# Minibinder design against a rhodanese-like domain protein from Marinigracilibium pacificum

Target, a rhodanese-like domain-containing protein: MGIFSSNAQSEVQSTSFNFLLKTMLEHSVEEINADEALRRPDALFLDTRTFDEFAVSHIPASNWVGYEEFELEKLEDVNKETTIIVYCSIGYRSEKITEKLVEAGFTNVYNLYGGIFEWVNRSYPIVDSYGNPTEQIHAYNRKWGVWLSRGEKIYQ

Starting binder, the first baseline: SPFFMKALEEFAEQLEAENPNISTKDRKKAVKNFLKRMKKELEKLEKKYEGDPEAAEELEEQRETVQFLIEAMASPDPEIP

In silico complex, binder last:
């Protein structure tokens, strides 16, 4: 066995945010950290936030599927072995959607741990509705927005 | 960082150092208890700083965040982003 034996652990940079996620998520599905997700631009990124959140900004090339609006039929043409990275603001809504994908037979699906908040906290790129780089990020509300450490926070 | 965020970080470090293999169930219980203590402490600080409107508003926002988290952890169908 190699001397580089640490297994990747789900983590975000902030100790308090990491602790919140460990507590609030069920960890019922495979998780992927933002740095690994950044290195998988070929993955199918699914945004499970509301359309208003998506319209402010999203991870480049993301496909909006919603949470309440989500239906498996949106993925009927997607190969079951396709790498899929599912995200929302912090990972709670997207965990539930990832569970549905696993139940439907998708074999290579991951919940983005810390969601787009962690992506932005790491200064990774986001784009607006026109595909242009932006610093604007929908922060959900002021209470959840405390976990965003970067960006121009939008609350509407 | 706000008072609550610093307190949460200190609590997290201590809990994990003292309980490196804590179960999810025990973690949730410890966090719920911590949040309840923080709510009480923030209420005391809000009263102490009544005469300083900027400080009182900042503390009130933190208390509302703590209360929001308490409710999220207690809800069978929480609105968590």
């Amino acid at each position: 066995m190699g001397i580089f034996s640490s297994n990747a652990q789900s983590e975000v940079q902030s100790t308090s945010f990491n602790f919140l996620l460990k507590t609030m998520l069920e960890h019922s599905v495979e998780e992927i950290n933002a740095d690994e997700a950044l290195r998988r631009p070929d993955a199918l990124f699914l945004d499970t936030r509301t359309f208003d959140e998506f319209a402010v900004s999203h991870i480049p090339a993301s496909n909006w599927v919603g949470y309440e609006e989500f239906e498996l039929e949106k993925l009927e043409d997607v190969n079951k072995e396709t790498t899929i990275i599912v995200y929302c603001s912090i990972g709670y809504r997207s965990e539930k959607i990832t569970e549905k994908l696993v139940e439907a037979g998708f074999t290579n699906v991951y919940n983005l741990y810390g969601g787009i908040f962690e992506w932005v906290n790491r200064s990774y790129p986001i784009v607006d509705s026109y595909g242009n780089p932006t610093e604007q990020i929908h922060a959900y509300n002021r209470k959840w927005g405390v976990w965003l450490s970067r960006g121009e926070k939008i609350y509407q | 960082s706000p008072f609550f965020m610093k307190a949460l970080e200190e609590f997290a470090e201590q809990l994990e150092a003292e309980n490196p293999n804590i179960s999810t169930k025990d973690r949730k219980k410890a966090v719920k208890n911590f949040l309840k203590r923080m709510k009480k402490e923030l209420e005391k600080l809000e009263k102490k700083y009544e005469g300083d409107p900027e400080a009182a508003e900042e503390l009130e926002e933190q208390r509302e965040t703590v209360q929001f988290l308490i409710e999220a952890m207690a809800s069978p169908d929480p609105e968590i982003p």

Structures and outcomes on this page are all computed; nobody has tested any of these effects at the bench, so read them as model predictions.

1. Let's talk about I80A, a swap in the binder's C-terminal loop. It was predicted to hurt binding to the target. In the baseline, I80 sat against target residues M24, Y92 and W144. The alanine kept Y92 and W144 but lost M24, and L8 on binder helix 1 let go of target W147. The likely reason is size: alanine offers much less greasy surface to a site lined with large side chains. I80 stayed.

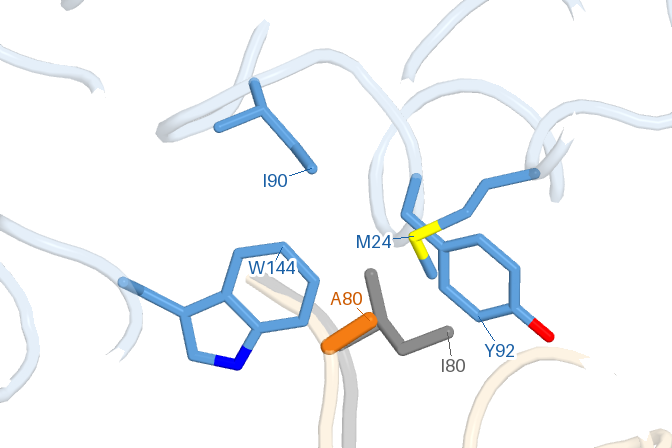
Close-up of I80A, with the old side chain in gray, the new one in orange and target residues M24, I90, Y92 and W144 in blue. Dashes in these pictures mark polar contacts in a single prediction; the text goes by what most predictions agree on, which may be fewer bonds.

2. In silico, the affinity of the R27D variant declined sharply relative to the baseline. R27 is on binder helix 2, where its long side chain lay against target residues F19 and T23. With aspartate there, the model could not place the binder reliably, so there are no new contacts to read. Aspartate is shorter and carries the opposite charge, and it probably could not replace the arginine's cover over F19. The baseline kept R27.

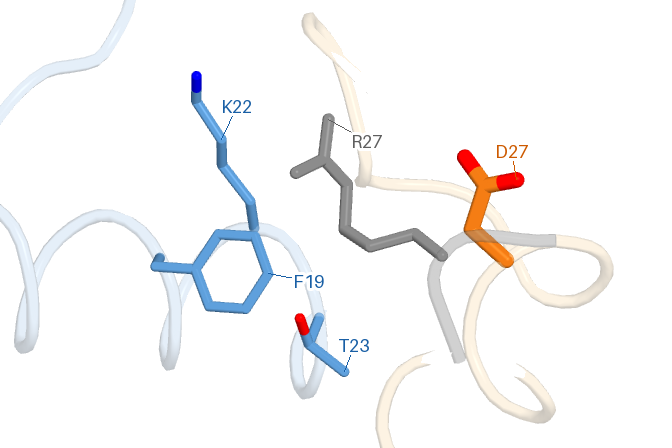
Close-up of R27D, laid onto the earlier design's pose, with target residues F19, K22 and T23.

3. The T65V variant of the binder was predicted to engage the target more strongly than the baseline did. T65, on binder helix 3, had made only marginal contact with target K143. Valine at the same place rested against target V146 instead. Trading a polar hydroxyl for a purely nonpolar side chain plausibly suits a valine neighbor better. T65V was carried forward, and the design containing it became the new baseline.

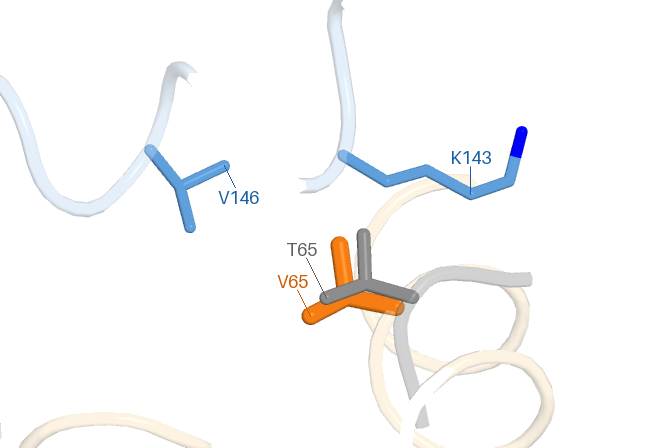
Close-up of T65V, with target residues K143 and V146.

4. The M73G/E79W/P81W variant, modelled in complex with the target, was seemingly a much weaker binder. In the baseline, M73 on helix 3 covered target T23 and M24, while E79 in the C-terminal loop hydrogen-bonded to Y140. Next to it, P81 touched S89, Y140 and W144, and its backbone hydrogen-bonded to S89 and R93. No reliable pose came back for the triple variant. Glycine removes a whole side chain and the tryptophans add bulk, but the three swaps came together, so the blame can't be divided. None was kept.

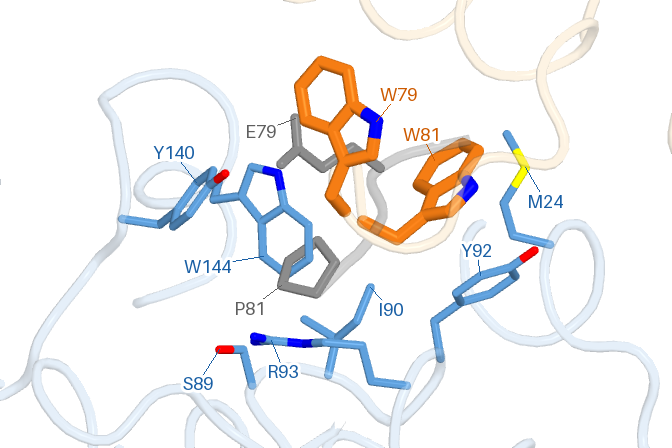
Close-up of P81W and E79W, with target residues M24, S89, I90, Y92, R93, Y140 and W144.

5. Under I80A, tried again now that V65 was in place, the interface with the target was predicted to become weaker. The alanine again kept Y92 and W144 and lost M24. Elsewhere, the binder's F4 picked up target W147, but L8 lost it, K28 lost its salt bridge with target E26, and E79 lost its hydrogen bond to Y140. Too small a side chain remains the simplest explanation, and V65 did not make up for it. I80 stayed in the baseline.

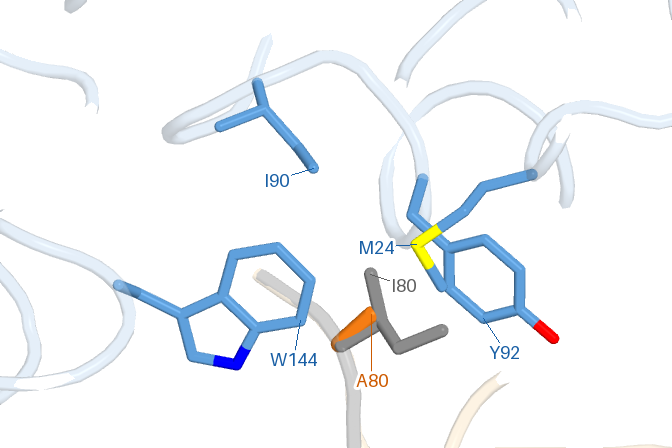
Close-up of I80A in the T65V background, with target residues M24, I90, Y92 and W144.

6. Let's talk about V31F, in the middle of binder helix 2. It was predicted to help binding to the target. V31 had been in contact with target F19 and T23. Phenylalanine kept both and reached L20 as well. A larger, aromatic side chain probably covers more of this nonpolar patch, and F19 is itself an aromatic partner. V31F joined T65V in the baseline.

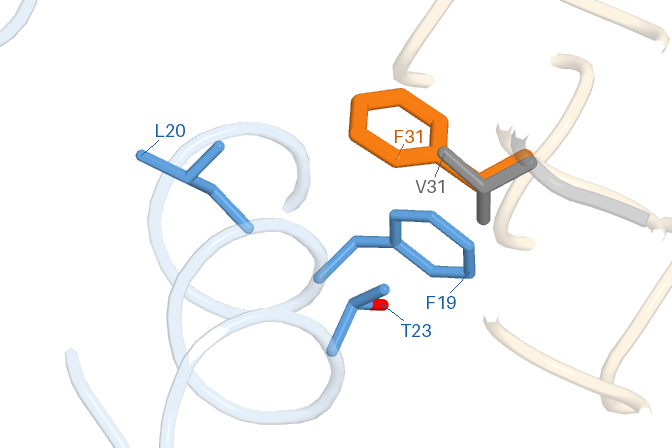
Close-up of V31F, with target residues F19, L20 and T23.

7. In silico, the affinity of the M5R/F31L/F68W variant declined relative to the baseline. On helix 1, M5 had lain against target V146 and W147; R5 kept W147 and gained hydrogen bonds to S14, S16 and the backbone of V146. On helix 2, L31 lost the contact with L20 that F31 had made. On helix 3, W68 touched K143 and W144, just as F68 had. Binder L8 also lost W147, and M73 lost M24. The new polar contacts evidently did not offset the losses, though which swap did the damage is unresolved. All three were dropped.

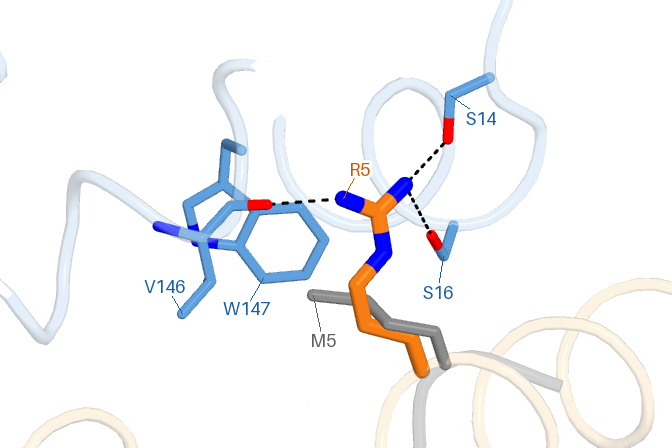
Close-up of M5R, with target residues S14, S16, V146 and W147.

8. The P2L variant of the binder was predicted to engage the target about as strongly as the baseline did. Position 2 is in the loose N-terminal stretch ahead of helix 1, and neither proline nor leucine had a lasting contact with the target there. The one change was nearby, where the binder's F4 came to rest on target W147. A side chain that doesn't reach the target has little to offer directly, which fits the result. P2 stayed.

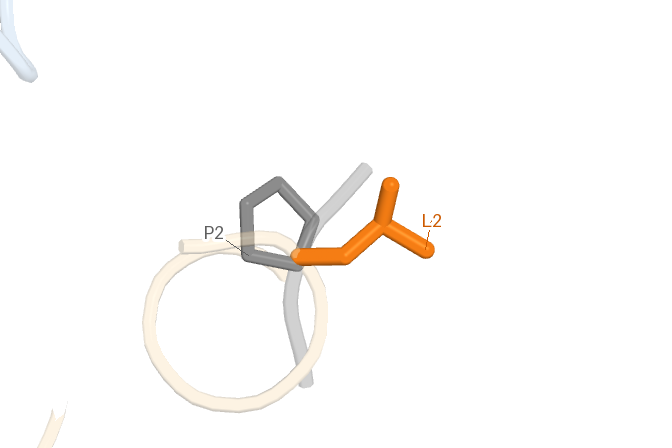
Close-up of P2L, with no target residue close enough to be drawn.

9. The E16D variant, modelled in complex with the target, was seemingly no different as a binder. E16, on helix 1, had formed a salt bridge with target K22. Aspartate has the same charge but is one carbon shorter, and in this model it only grazed the lysine. That the loss cost nothing visible suggests the salt bridge contributed little. E16 stayed in the baseline.

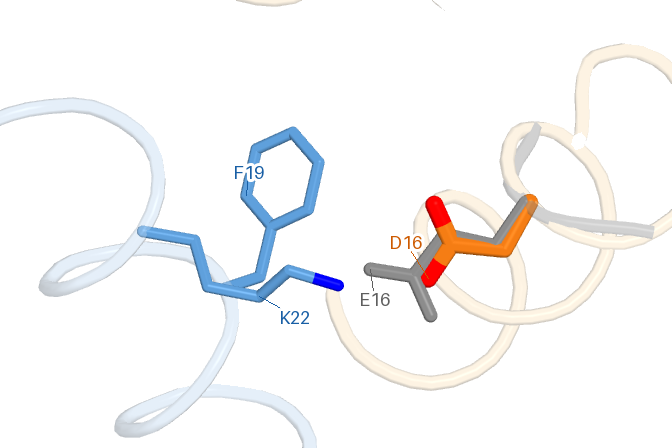
Close-up of E16D, with target residues F19 and K22.

10. Under P81S, the interface with the target was predicted to become far weaker. P81, the binder's last residue, had held target S89 and I90 through backbone hydrogen bonds, bonded to R93 through its backbone too, and lain against S89, Y140 and W144. Serine kept only a glancing contact with Y140, and M5 on helix 1 lost V146. Serine is smaller and more polar than proline, so it probably fails to anchor the chain end beside those aromatic rings. P81 was retained.

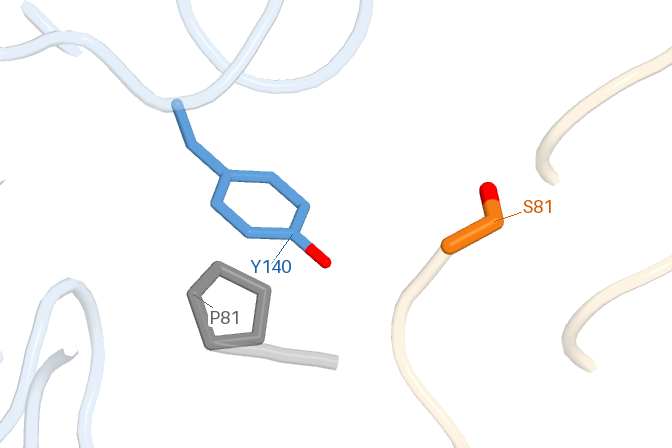
Close-up of P81S, with the old binder laid onto the new pose and target residue Y140.

11. Let's talk about E9A/L15F/E79P, two swaps on helix 1 and one in the C-terminal loop. Together they were predicted not to change binding to the target. A9 still met target T15, as E9 had; F15 still met F19, as L15 had; and P79 remained at the fringe of Y140 and W144, like E79. The binder's R27 did lose F19. With every swapped position keeping its old partners, a flat result is unsurprising, although opposing small effects could be hidden in it. The baseline was unchanged.

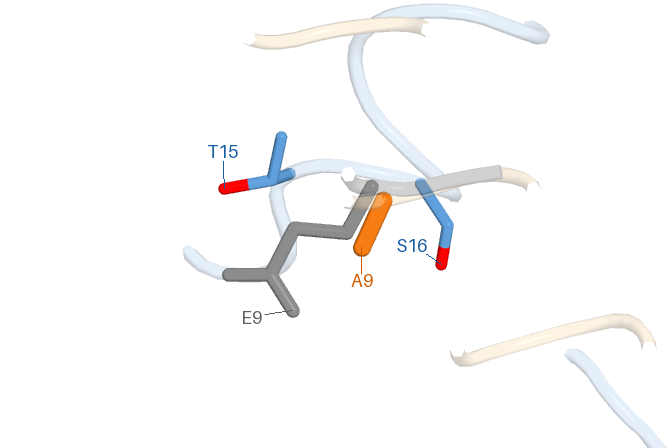
Close-up of E9A, with target residues T15 and S16.

12. In silico, the affinity of the L15F variant was on par with the baseline. This was the helix 1 swap from the previous design, now on its own. Both leucine and phenylalanine sat against target F19, while the binder's L8 and R27 gave up their own contacts with that residue. One reading is that the bulkier ring took over surface its neighbors had been covering, leaving no net gain. L15 stayed for the time being.

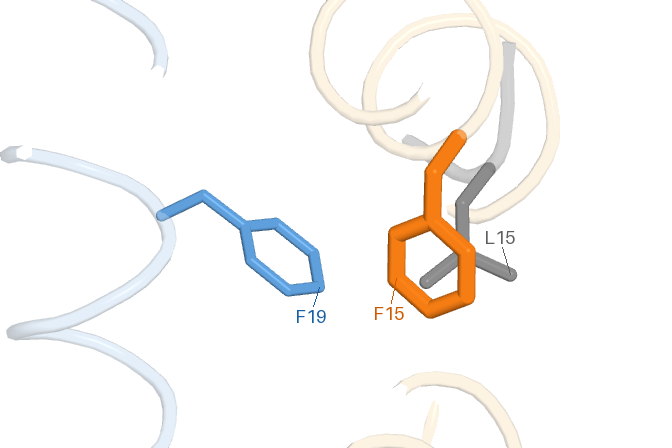
Close-up of L15F, with target residue F19.

13. The E16D/E61L/I80V variant of the binder was predicted to engage the target about as strongly as the baseline did. D16 kept the salt bridge with target K22 this time. L61, on helix 3, gained contacts with R142, K143 and V146, where E61 had made none that lasted. V80 held on to all of I80's partners: M24, I90, Y92 and W144. M73 lost M24. Valine is only slightly smaller than isoleucine, which may be why it kept its place where alanine had not. None of the three swaps was carried forward.

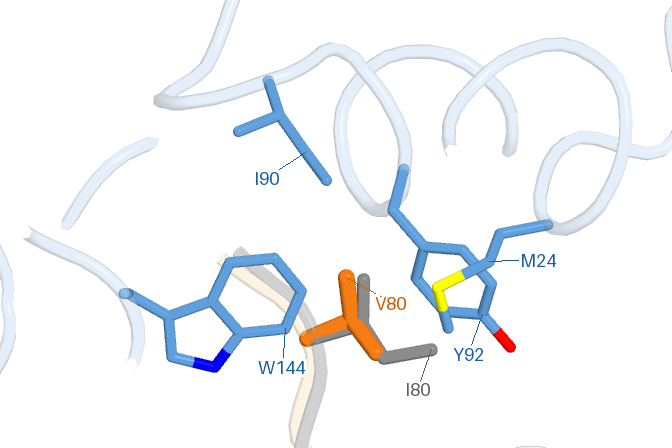
Close-up of I80V, from the design with E16D and E61L, with target residues M24, I90, Y92 and W144.

14. The L15F/F68V/I80V variant, modelled in complex with the target, was seemingly a stronger binder. F15 stayed on target F19, V68 kept K143 and W144 despite being smaller than phenylalanine, and V80 kept M24, Y92 and W144 but not I90. The binder's L69 gained W144, while L8 and R27 lost F19 and M73 lost M24. That tally doesn't clearly explain a gain. L15F had been neutral alone, so the benefit may lie with F68V or with the combination, but no design separated them. All three entered the baseline.

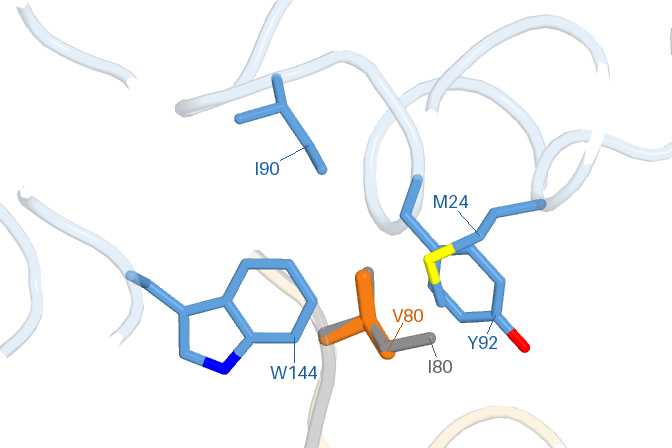
Close-up of I80V, from the design with L15F and F68V, with target residues M24, I90, Y92 and W144.

15. Under L69R, the interface with the target was predicted to become far weaker. L69, on helix 3, had been in contact with target L20 and W144. The arginine kept W144 and hydrogen-bonded to the backbone of K143, but it lost L20, and the binder's V65 lost V146. E9 gained hydrogen bonds to S16, to no avail. A charged side chain is probably a poor replacement for a greasy one beside L20, and K143 carries the same charge. L69 stayed.

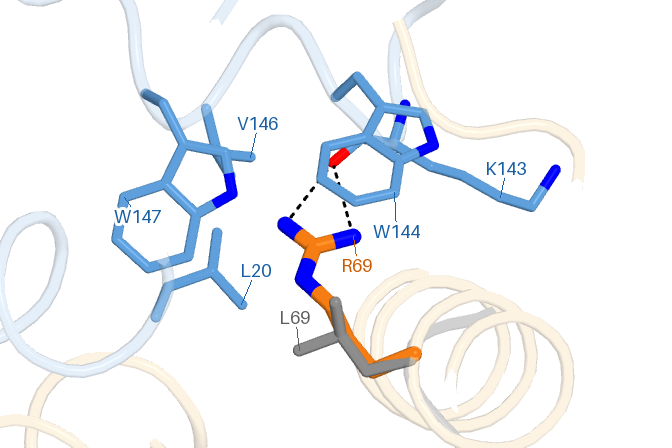
Close-up of L69R, with target residues L20, K143, W144, V146 and W147.

16. Let's talk about L8G/E9Q/E16R, three swaps along helix 1. They were predicted to hurt binding to the target. G8 lost L8's contacts with S16 and W147. Q9 gained a hydrogen bond to N18, and R16 gained several to the backbone of K22, T23 and L25. The whole binder shifted, though, and M5 lost V146 and W147 while F11 lost F19. New hydrogen bonds seemingly did not repay the lost nonpolar contact, but the three swaps can't be told apart. The baseline stood.

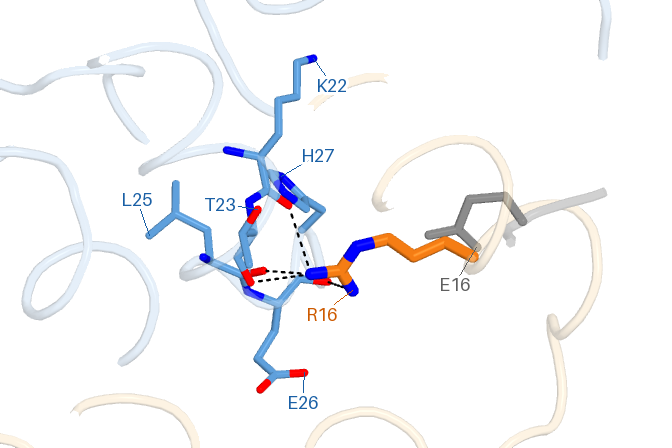
Close-up of E16R, with the old binder laid onto the new pose and target residues K22, T23, L25, E26 and H27.

17. In silico, the affinity of the F11W variant was on par with the baseline. F11, on helix 1, lay against target F19, and so did the tryptophan that replaced it. The binder's E16 and R27 also came into contact with F19. Both side chains are large and aromatic, so they can plausibly do the same job, and the extra size bought nothing visible. F11 was kept.

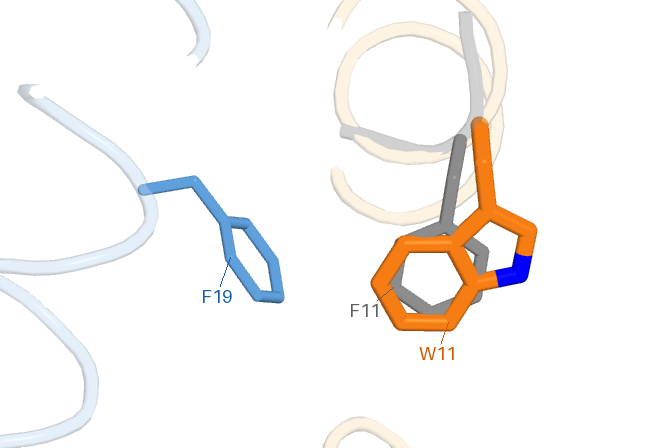
Close-up of F11W, with target residue F19.

18. The E16D variant of the binder was again predicted to engage the target about as strongly as the baseline did. In this background E16 was only skirting F19 and K22, with no salt bridge to lose. D16 settled against F19, and R27 touched F19 too. With the charge unchanged and the contact slight, there was little for the swap to alter. E16 stayed.

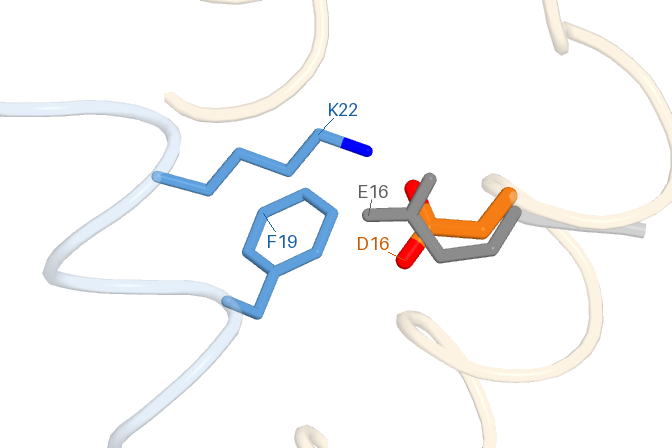
Close-up of E16D in the later background, with target residues F19 and K22.

19. The V65E/V80L/P81Q variant, modelled in complex with the target, was seemingly a much weaker binder. E65 still touched K143 and V146. L80 nearly lost its place, keeping a faint contact with W144 and none with M24 or Y92. Q81 hydrogen-bonded to S89 and R93 and met I90 and Y140, but lost W144. Polar bonds at the chain end apparently did not compensate for the nonpolar contact lost around W144, though the swaps were never tested apart. None was kept.

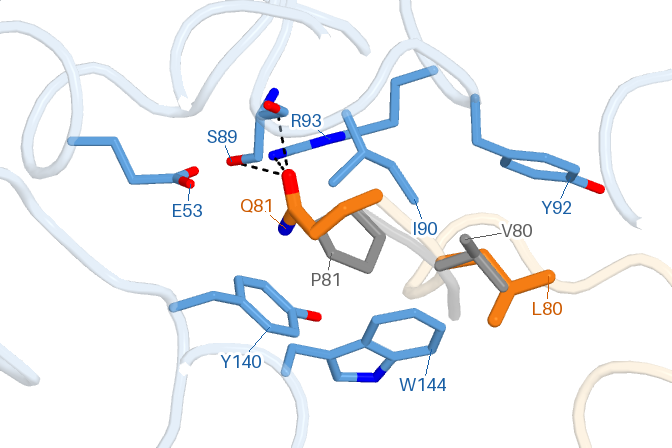
Close-up of P81Q and V80L, with target residues E53, S89, I90, Y92, R93, Y140 and W144.

The overall best design therefore carried L15F, V31F, T65V, F68V and I80V, and was predicted to bind far better than the starting binder.

Final binder: SPFFMKALEEFAEQFEAENPNISTKDRKKAFKNFLKRMKKELEKLEKKYEGDPEAAEELEEQREVVQVLIEAMASPDPEVP

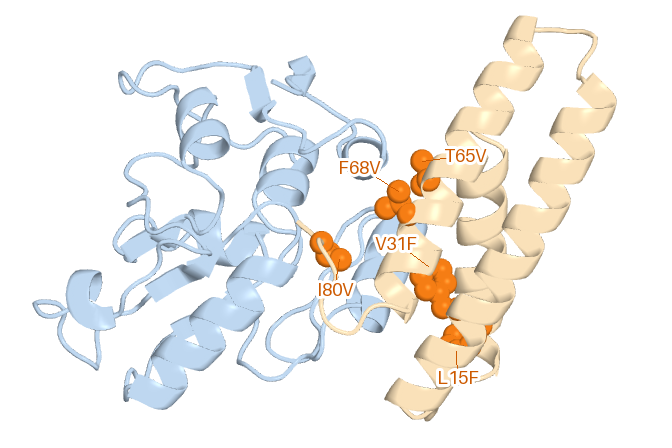
The whole final complex, with the target in pale blue, the binder in pale orange and the side chains that differ from the start as orange spheres.

**What this target wants from a binder**

The predictions favor a mostly nonpolar face built from all three helices and closed off by the C-terminal loop. Around target F19, L20 and T23, they favor a large aromatic at binder position 31. Position 11 accepted either phenylalanine or tryptophan, and position 15 either leucine or phenylalanine. R27 is best kept, since aspartate there was predicted to be very costly.

On helix 3, position 69 wants a nonpolar side chain such as leucine for L20 and W144; arginine failed badly. Valine suits position 65, near V146. Valine at 68 is compatible with the best design, but its own contribution is unproven.

In the loop, position 80 wants a mid-sized branched side chain, isoleucine or valine, for M24, Y92 and W144. Alanine was too small both times, and leucine appeared only in a failed combination. Proline at 81 looks hardest to replace: serine alone was predicted to be very damaging, and the designs with tryptophan or glutamine also fell far behind, though alongside other swaps.

Position 16 matters less, as aspartate was no worse than glutamate, and position 2 hardly seems to matter. What to avoid, on these predictions, is giving up nonpolar contact for new hydrogen bonds, which never paid off here, even if several of those cases mixed more than one swap.